# Substitutions in a minibinder against PatD

The target was the heterocyst frequency control protein PatD, from Cyanobacteriota.

Target sequence: MTFTATVDALHAYTQQLAQFQGDLGQADILQQAKELQRFFNQTLWPNINQLELSQNQPQWRSAITEMHRHMRLLAVEVNFIQSARQSRTYQQRLGQISHRLEQLQGFTQVLITLCAQ

Starting binder sequence: NVIDLFKDLIEYAMSAESKDTRHLILELAISALEDSIKDADEDEEEEIEEFKKLIRKAKRLIKNN

Modelled complex:
Amino acid sequence: MTFTATVDALHAYTQQLAQFQGDLGQADILQQAKELQRFFNQTLWPNINQLELSQNQPQWRSAITEMHRHMRLLAVEVNFIQSARQSRTYQQRLGQISHRLEQLQGFTQVLITLCAQ
Amino acid sequence: NVIDLFKDLIEYAMSAESKDTRHLILELAISALEDSIKDADEDEEEEIEEFKKLIRKAKRLIKNN
């Protein structure tokens, strides 16, 4: 695993998060979540989990642990869309997903910042 | 169906890496089940009872795990 491949994966993931959040409520949420999860599992996680930094390794480990946890929470929250029978409930669940995507964007930015050091 | 979705989500919670993550997912499932009961029509008593059973199961899992 290379440092460049990790940085490229982080930027690609950032773009996917932003696109998902921007399309929320107007696109197939389940399909978008599947694509994001596939990229996370197949591309992002292998790179970020194996990278060893010479500085700030505890901060790196903490941030990737939180990203992994938040991806699990996102998967749960996306599945709740299927149980929403009322417009108010549906909108509440979109808000939960949007907040989760914001948290993931925050952790991703931490990792990008650490890579620049 | 919705019942199977919640059963799968509870099972998914039990695969979580940490107790804190497991409990958070179970609590999210309970909140969503409560919303489903609130949103259900009066003539869906069988489905409502299934939601209640799942809430009780999730609460037991939090208490015992």
């Amino acid at each position: 695993m290379t440092f460049t491949a990790t940085v490229d994966a982080l930027h690609a993931y950032t773009q996917q998060l932003a696109q998902f959040q921007g399309d929320l409520g107007q696109a197939d949420i389940l399909q978008q979540a599947k694509e994001l999860q596939r990229f996370f599992n197949q591309t992002l996680w292998p790179n970020i989990n194996q990278l060893e930094l010479s500085q700030n390794q505890p901060q790196w480990r903490s941030a990737i642990t939180e990203m992994h946890r938040h991806m699990r929470l996102l998967a749960v929250e996306v599945n709740f869309i299927q149980s929403a029978r009322q417009s108010r409930t549906y909108q509440q669940r979109l808000g939960q997903i949007s907040h989760r995507l914001e948290q993931l964007q925050g952790f991703t930015q931490v990792l990008i910042t650490l890579c620049a050091q | 169906n919705v019942i199977d979705l919640f059963k799968d989500l509870i099972e998914y919670a039990m695969s979580a890496e940490s107790k804190d993550t497991r409990h958070l997912i179970l609590e999210l499932a309970i909140s969503a089940l409560e919303d489903s009961i609130k949103d259900a029509d009066e003539d869906e008593e069988e489905e409502i009872e299934e939601f209640k059973k799942l809430i009780r199961k999730a609460k037991r899992l939090i208490k015992n795990n």

None of these binders was made or assayed; all structures and binding effects are predictions.

Step 1. Asp39→Asn, in the binder's second helix, was predicted to impair binding severely. The aspartate had rested against target Gln86 and hydrogen-bonded to target Thr89, whereas the variant could not be placed reliably. Asparagine is similar in size but neutral, so the charge may have mattered beside this arginine-rich stretch of PatD.

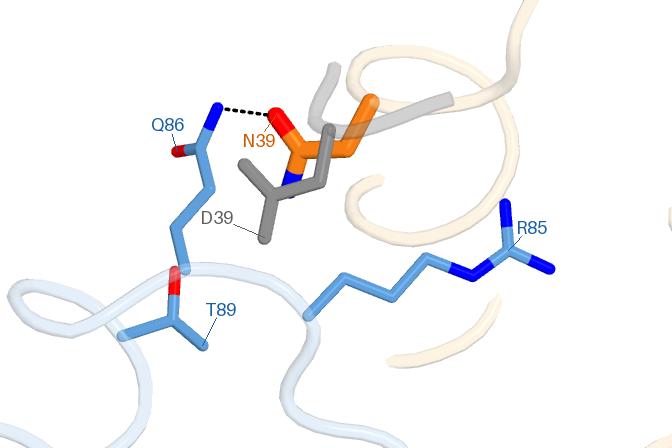
Asp39→Asn, with the old side chain in gray, the new one in orange, and target Arg85, Gln86 and Thr89 in blue. Dashes in these pictures mark polar contacts in a single prediction; the text follows the consensus of the predictions, so the two can differ.

Step 2. With Glu17→Gln, in the loop after the first helix, predicted affinity fell. Glutamate had formed a salt bridge with target Arg72, while neutral glutamine found no lasting partner. A new backbone hydrogen bond from binder Asp39 to target Gln86 apparently did not compensate.

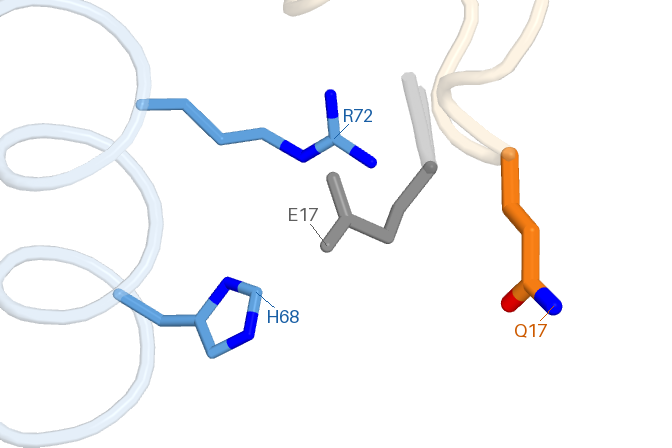
Glu17→Gln beside target His68 and Arg72.

Step 3. Phe6→Leu, in the first helix, underperformed in silico. The ring had lain against target Phe80 and Ser83, and the variant had no dependable bound arrangement. A smaller, aliphatic side chain probably could not replace the aromatic packing.

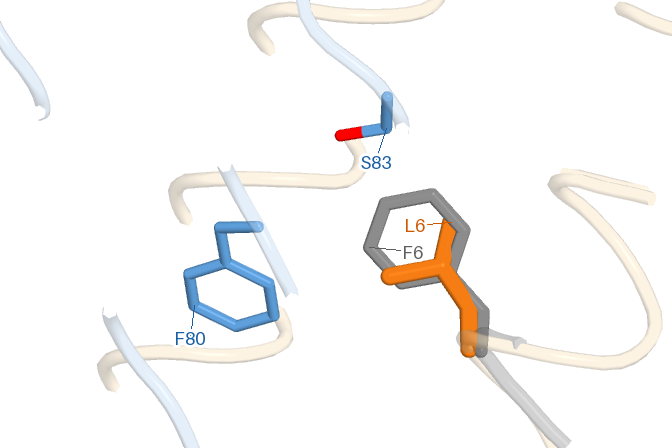
Phe6→Leu near target Phe80 and Ser83.

Step 4. Phe6→Ile together with the loop substitution Ala16→Ile ranked far worse. Binder Ala16 had only grazed target Arg72, and the new complex was too uncertain to interpret. Losing the ring again may have contributed, but its effect could not be separated from that of the bulkier loop residue.

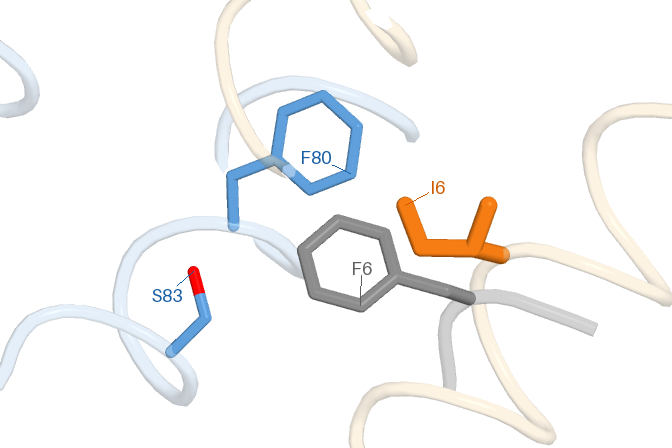
Phe6→Ile with target Phe80 and Ser83.

Step 5. Glu17→Thr was expected to reduce affinity. Like glutamine, threonine gave up the salt bridge to target Arg72 and made no persistent contact. Two differently shaped neutral replacements thus pointed to the lost charge as the likely cause.

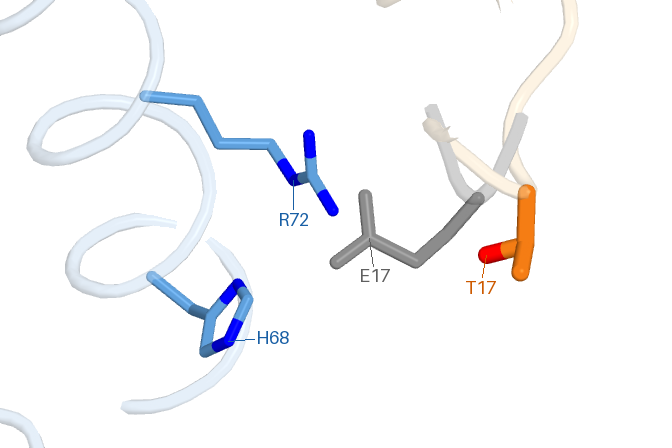
Glu17→Thr near target His68 and Arg72.

Step 6. Predicted affinity fell sharply for Asp39→Pro combined with Glu47→Asn in the third helix. Binder Asp39 had engaged target Gln86 and Thr89, and binder Glu47 had paired with target Arg85; the variant gave no trustworthy placement. Removing two negative charges or distorting a helix with proline could each have been responsible. The starting design remained the parent sequence.

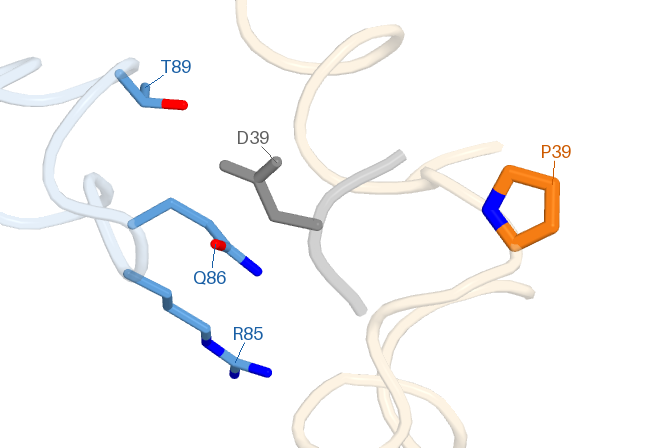
Asp39→Pro, overlaid on the earlier design's pose, with target Arg85, Gln86 and Thr89.

Step 7. Ser36→Gln, in the second helix, was predicted to improve binding. Serine had scarcely reached target Ser83, whereas glutamine lay against it and hydrogen-bonded to both its side chain and backbone. The longer reach seemingly outweighed the loss of binder Phe6's contact with target Ser83 and binder Glu47's salt bridge. Binder Lys38 also came close to the similarly charged target Arg88. Gln36 entered the parent sequence.

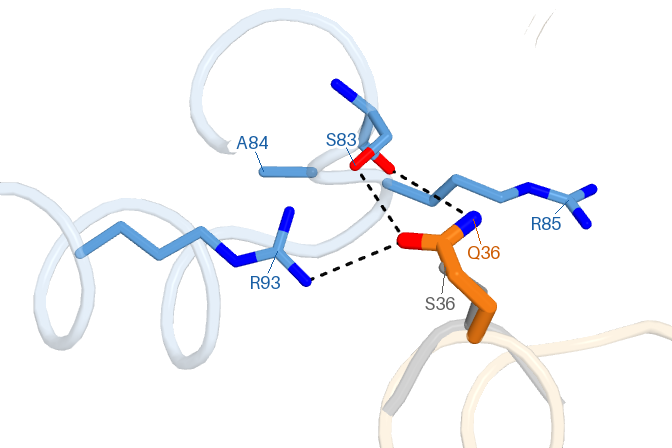
Ser36→Gln with target Ser83, Ala84, Arg85 and Arg93.

Step 8. Ser15→Glu, in the first helix, ranked worse than the new parent sequence. The serine's backbone had hydrogen-bonded to target Arg72, but glutamate only brushed that residue. Opposite charges produced no salt bridge here, so the lost bond may explain the decline.

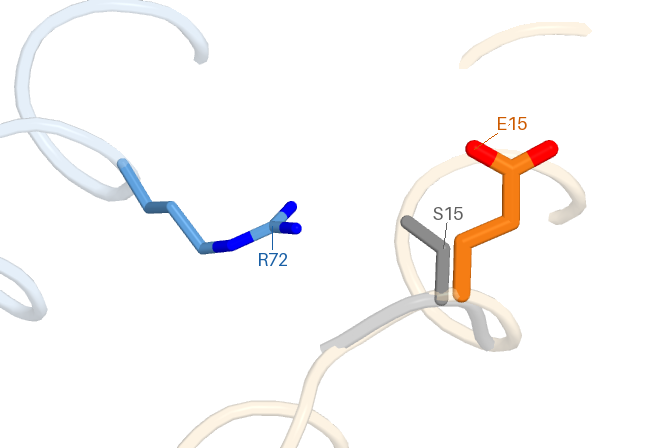
Ser15→Glu beside target Arg72.

Step 9. Lys38→Arg, in the second helix, outperformed the parent sequence in silico and was kept. Arginine remained near the positive target Arg88 but added a hydrogen bond to target Thr89. That bond plausibly supplied the gain, even as binder Gln36 lost its bond to the backbone of target Ser83.

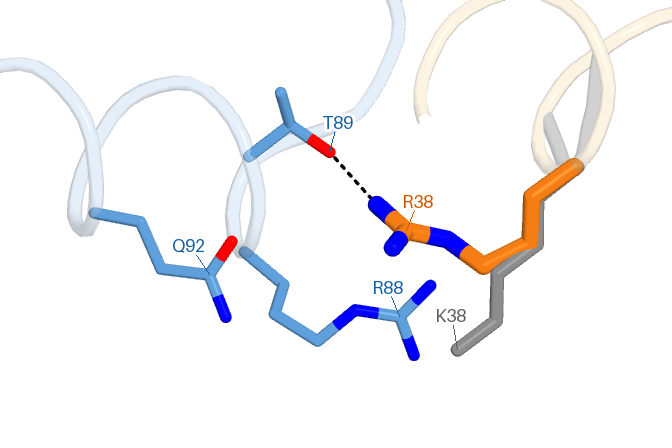
Lys38→Arg with target Arg88, Thr89 and Gln92.

Step 10. Thr21→Gln, early in the second helix, was expected to reduce affinity greatly. Threonine had sat against target Arg69; glutamine kept that contact, bonded to its backbone and reached target Arg72. Binder Ser15 gained a hydrogen bond to Arg72, while binder Glu17 lost its salt bridge. The longer side chain may have disturbed this arginine, although the contacts did not explain so large a drop.

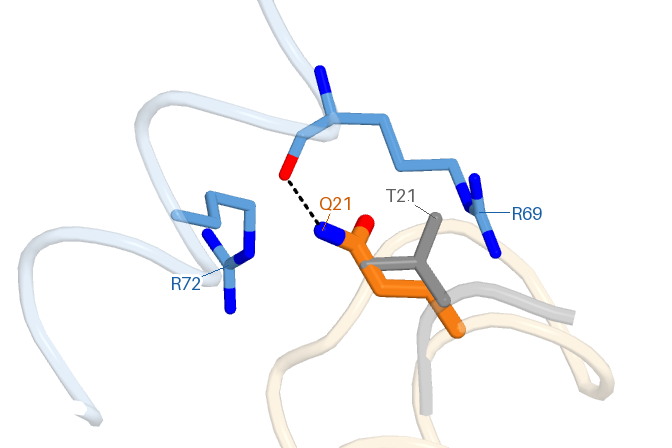
Thr21→Gln near target Arg69 and Arg72.

Step 11. Gln36→His ranked worse. Histidine touched and hydrogen-bonded to target Ser83 just as glutamine had, leaving no evident explanation in the contacts. Its rigid ring may have fitted less comfortably than a flexible amide.

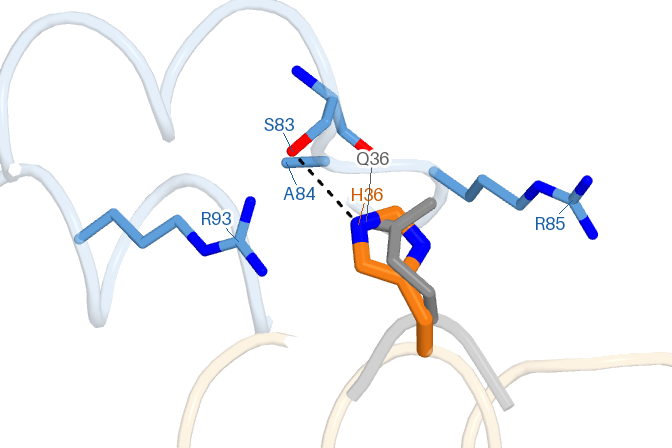
Gln36→His with target Ser83, Ala84, Arg85 and Arg93.

Step 12. Ser15→Glu, repeated with Arg38 now in the binder, left predicted affinity essentially unchanged. This time serine only skimmed target Arg72, and glutamate held no stable contact. Unlike in step 8, there was no hydrogen bond to lose, which may account for the difference. The substitution was not kept.

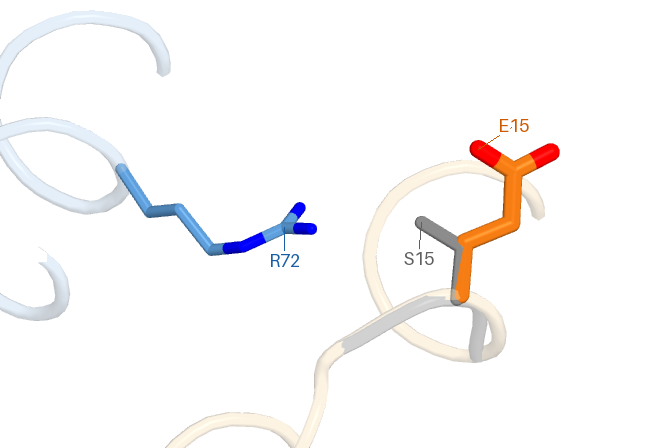
Ser15→Glu and target Arg72.

Step 13. Leu24→Phe, in the second helix, was predicted to impair binding substantially. Both side chains met target Leu73. Elsewhere, binder Phe6 regained target Ser83, but binder Val2 lost it, and binder Leu28 parted from target Val76. The larger ring may have shifted how the helices sat on PatD.

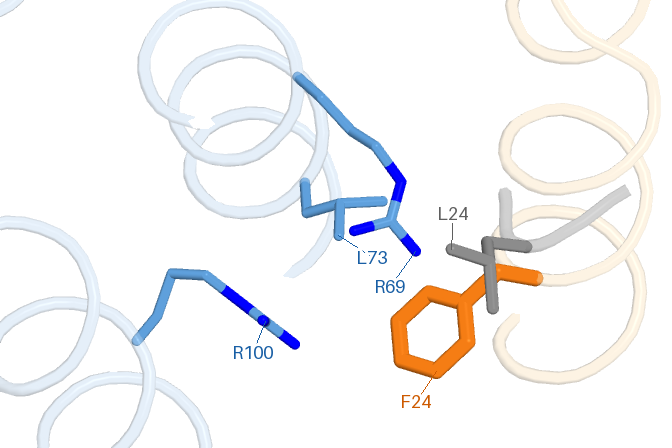
Leu24→Phe with target Arg69, Leu73 and Arg100.

Step 14. Gln36→Ala underperformed by a wide margin in silico. Alanine, short and unable to form side-chain hydrogen bonds, lost hold of target Ser83. Binder Glu47 replaced binder Asp41 as a partner of target Arg85, and binder Phe6 and Asp39 gained contacts with target Ser83 and Gln86, respectively. These adjustments apparently could not stand in for the glutamine.

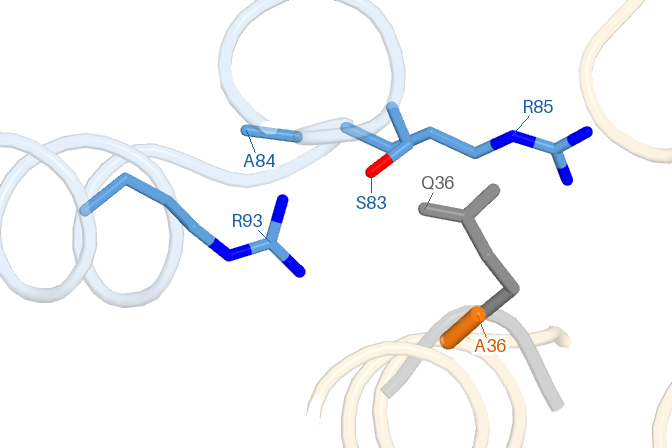
Gln36→Ala near target Ser83, Ala84, Arg85 and Arg93.

Step 15. Tyr12→Gln in the first helix, paired with Leu24→Tyr, ranked far worse. Binder Tyr12's packing against target Arg72 and Val76 dwindled to glancing contact. The new Tyr24 still met target Leu73 and added hydrogen bonds to target Glu77 and Arg100. However, binder Val2 and Leu28 lost the same contacts as in step 13, and binder Gln36 lost its hydrogen bond. Bulk at position 24 was again a plausible cause, though the loss of Tyr12 could have contributed too.

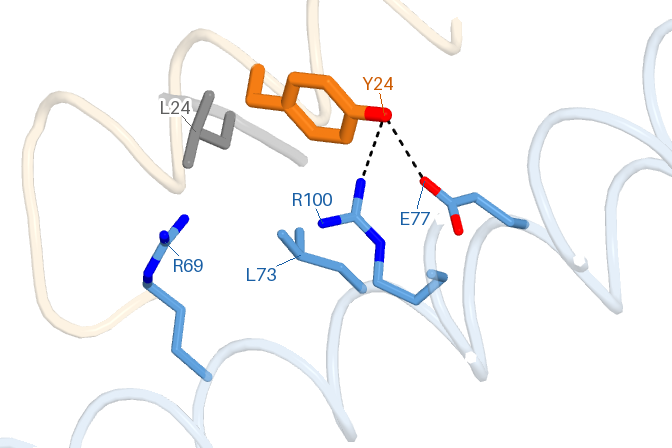
Leu24→Tyr with target Arg69, Leu73, Glu77 and Arg100.

Step 16. With Leu9→Thr in the first helix and Leu24→Gly in the second, predicted affinity rose greatly, and both were kept. Threonine preserved leucine's contacts with target Val76 and Phe80, while glycine hardly reached target Leu73. Binder Thr21 gained packing against target Arg72, and binder Leu28 exchanged target Phe80 for Glu77. Binder Glu17 lost its salt bridge, which was therefore dispensable in this setting. Smaller side chains may have let the helices settle more favorably, but neither substitution was tried alone.

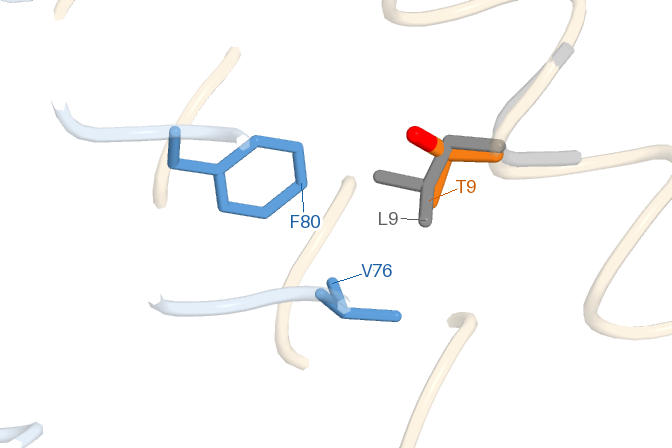
Leu9→Thr beside target Val76 and Phe80.

The best design overall carried Leu9→Thr, Leu24→Gly, Ser36→Gln and Lys38→Arg. It ranked far better than the start and had a confidently predicted interface.

Final binder sequence: NVIDLFKDTIEYAMSAESKDTRHGILELAISALEDQIRDADEDEEEEIEEFKKLIRKAKRLIKNN

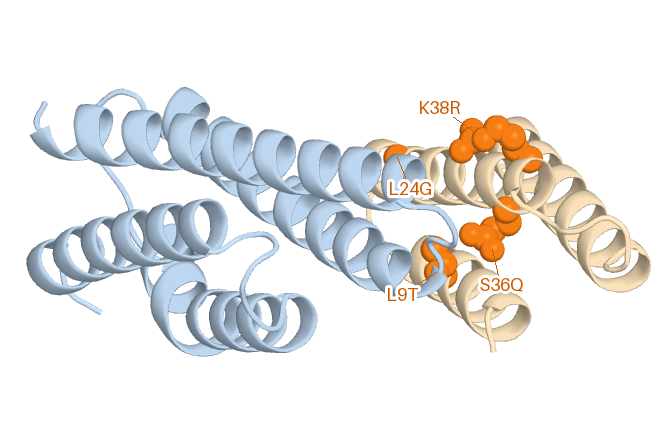
The final complex, with the target in pale blue, the binder in pale orange, and side chains that differ from the start as orange spheres.

The predictions favored a binder that covers target Leu73, Val76 and Phe80 with a mostly nonpolar surface, supplied here by Leu5, Phe6, Thr9, Tyr12, Ile25, Leu28 and Ala32. An aromatic ring was preferred at binder position 6, while small residues at 9 and 24 were supported only as a pair. At one end of this patch, binder Tyr12 and Ser15 hydrogen-bonded to target Arg72, and the compact Thr21 lay against target Arg69 and Arg72.

At the other end, the models favored polar side chains with enough reach: glutamine at binder position 36 for target Ser83, and arginine at 38 and aspartate at 39 for target Thr89. Acidic residues met the nearby arginines, binder Asp35 pairing with target Arg93, and binder Asp41 and Glu44 with target Arg85.

The predictions argued against large rings at binder position 24, glutamine at 21, alanine or histidine at 36, and neutralizing Asp39. Glutamate at 15 offered no benefit, and neutralizing Glu17 was unfavorable, at least in the starting design. Added hydrogen bonds did not reliably raise predicted affinity, so each is best weighed against the packing and charge pairs it displaces.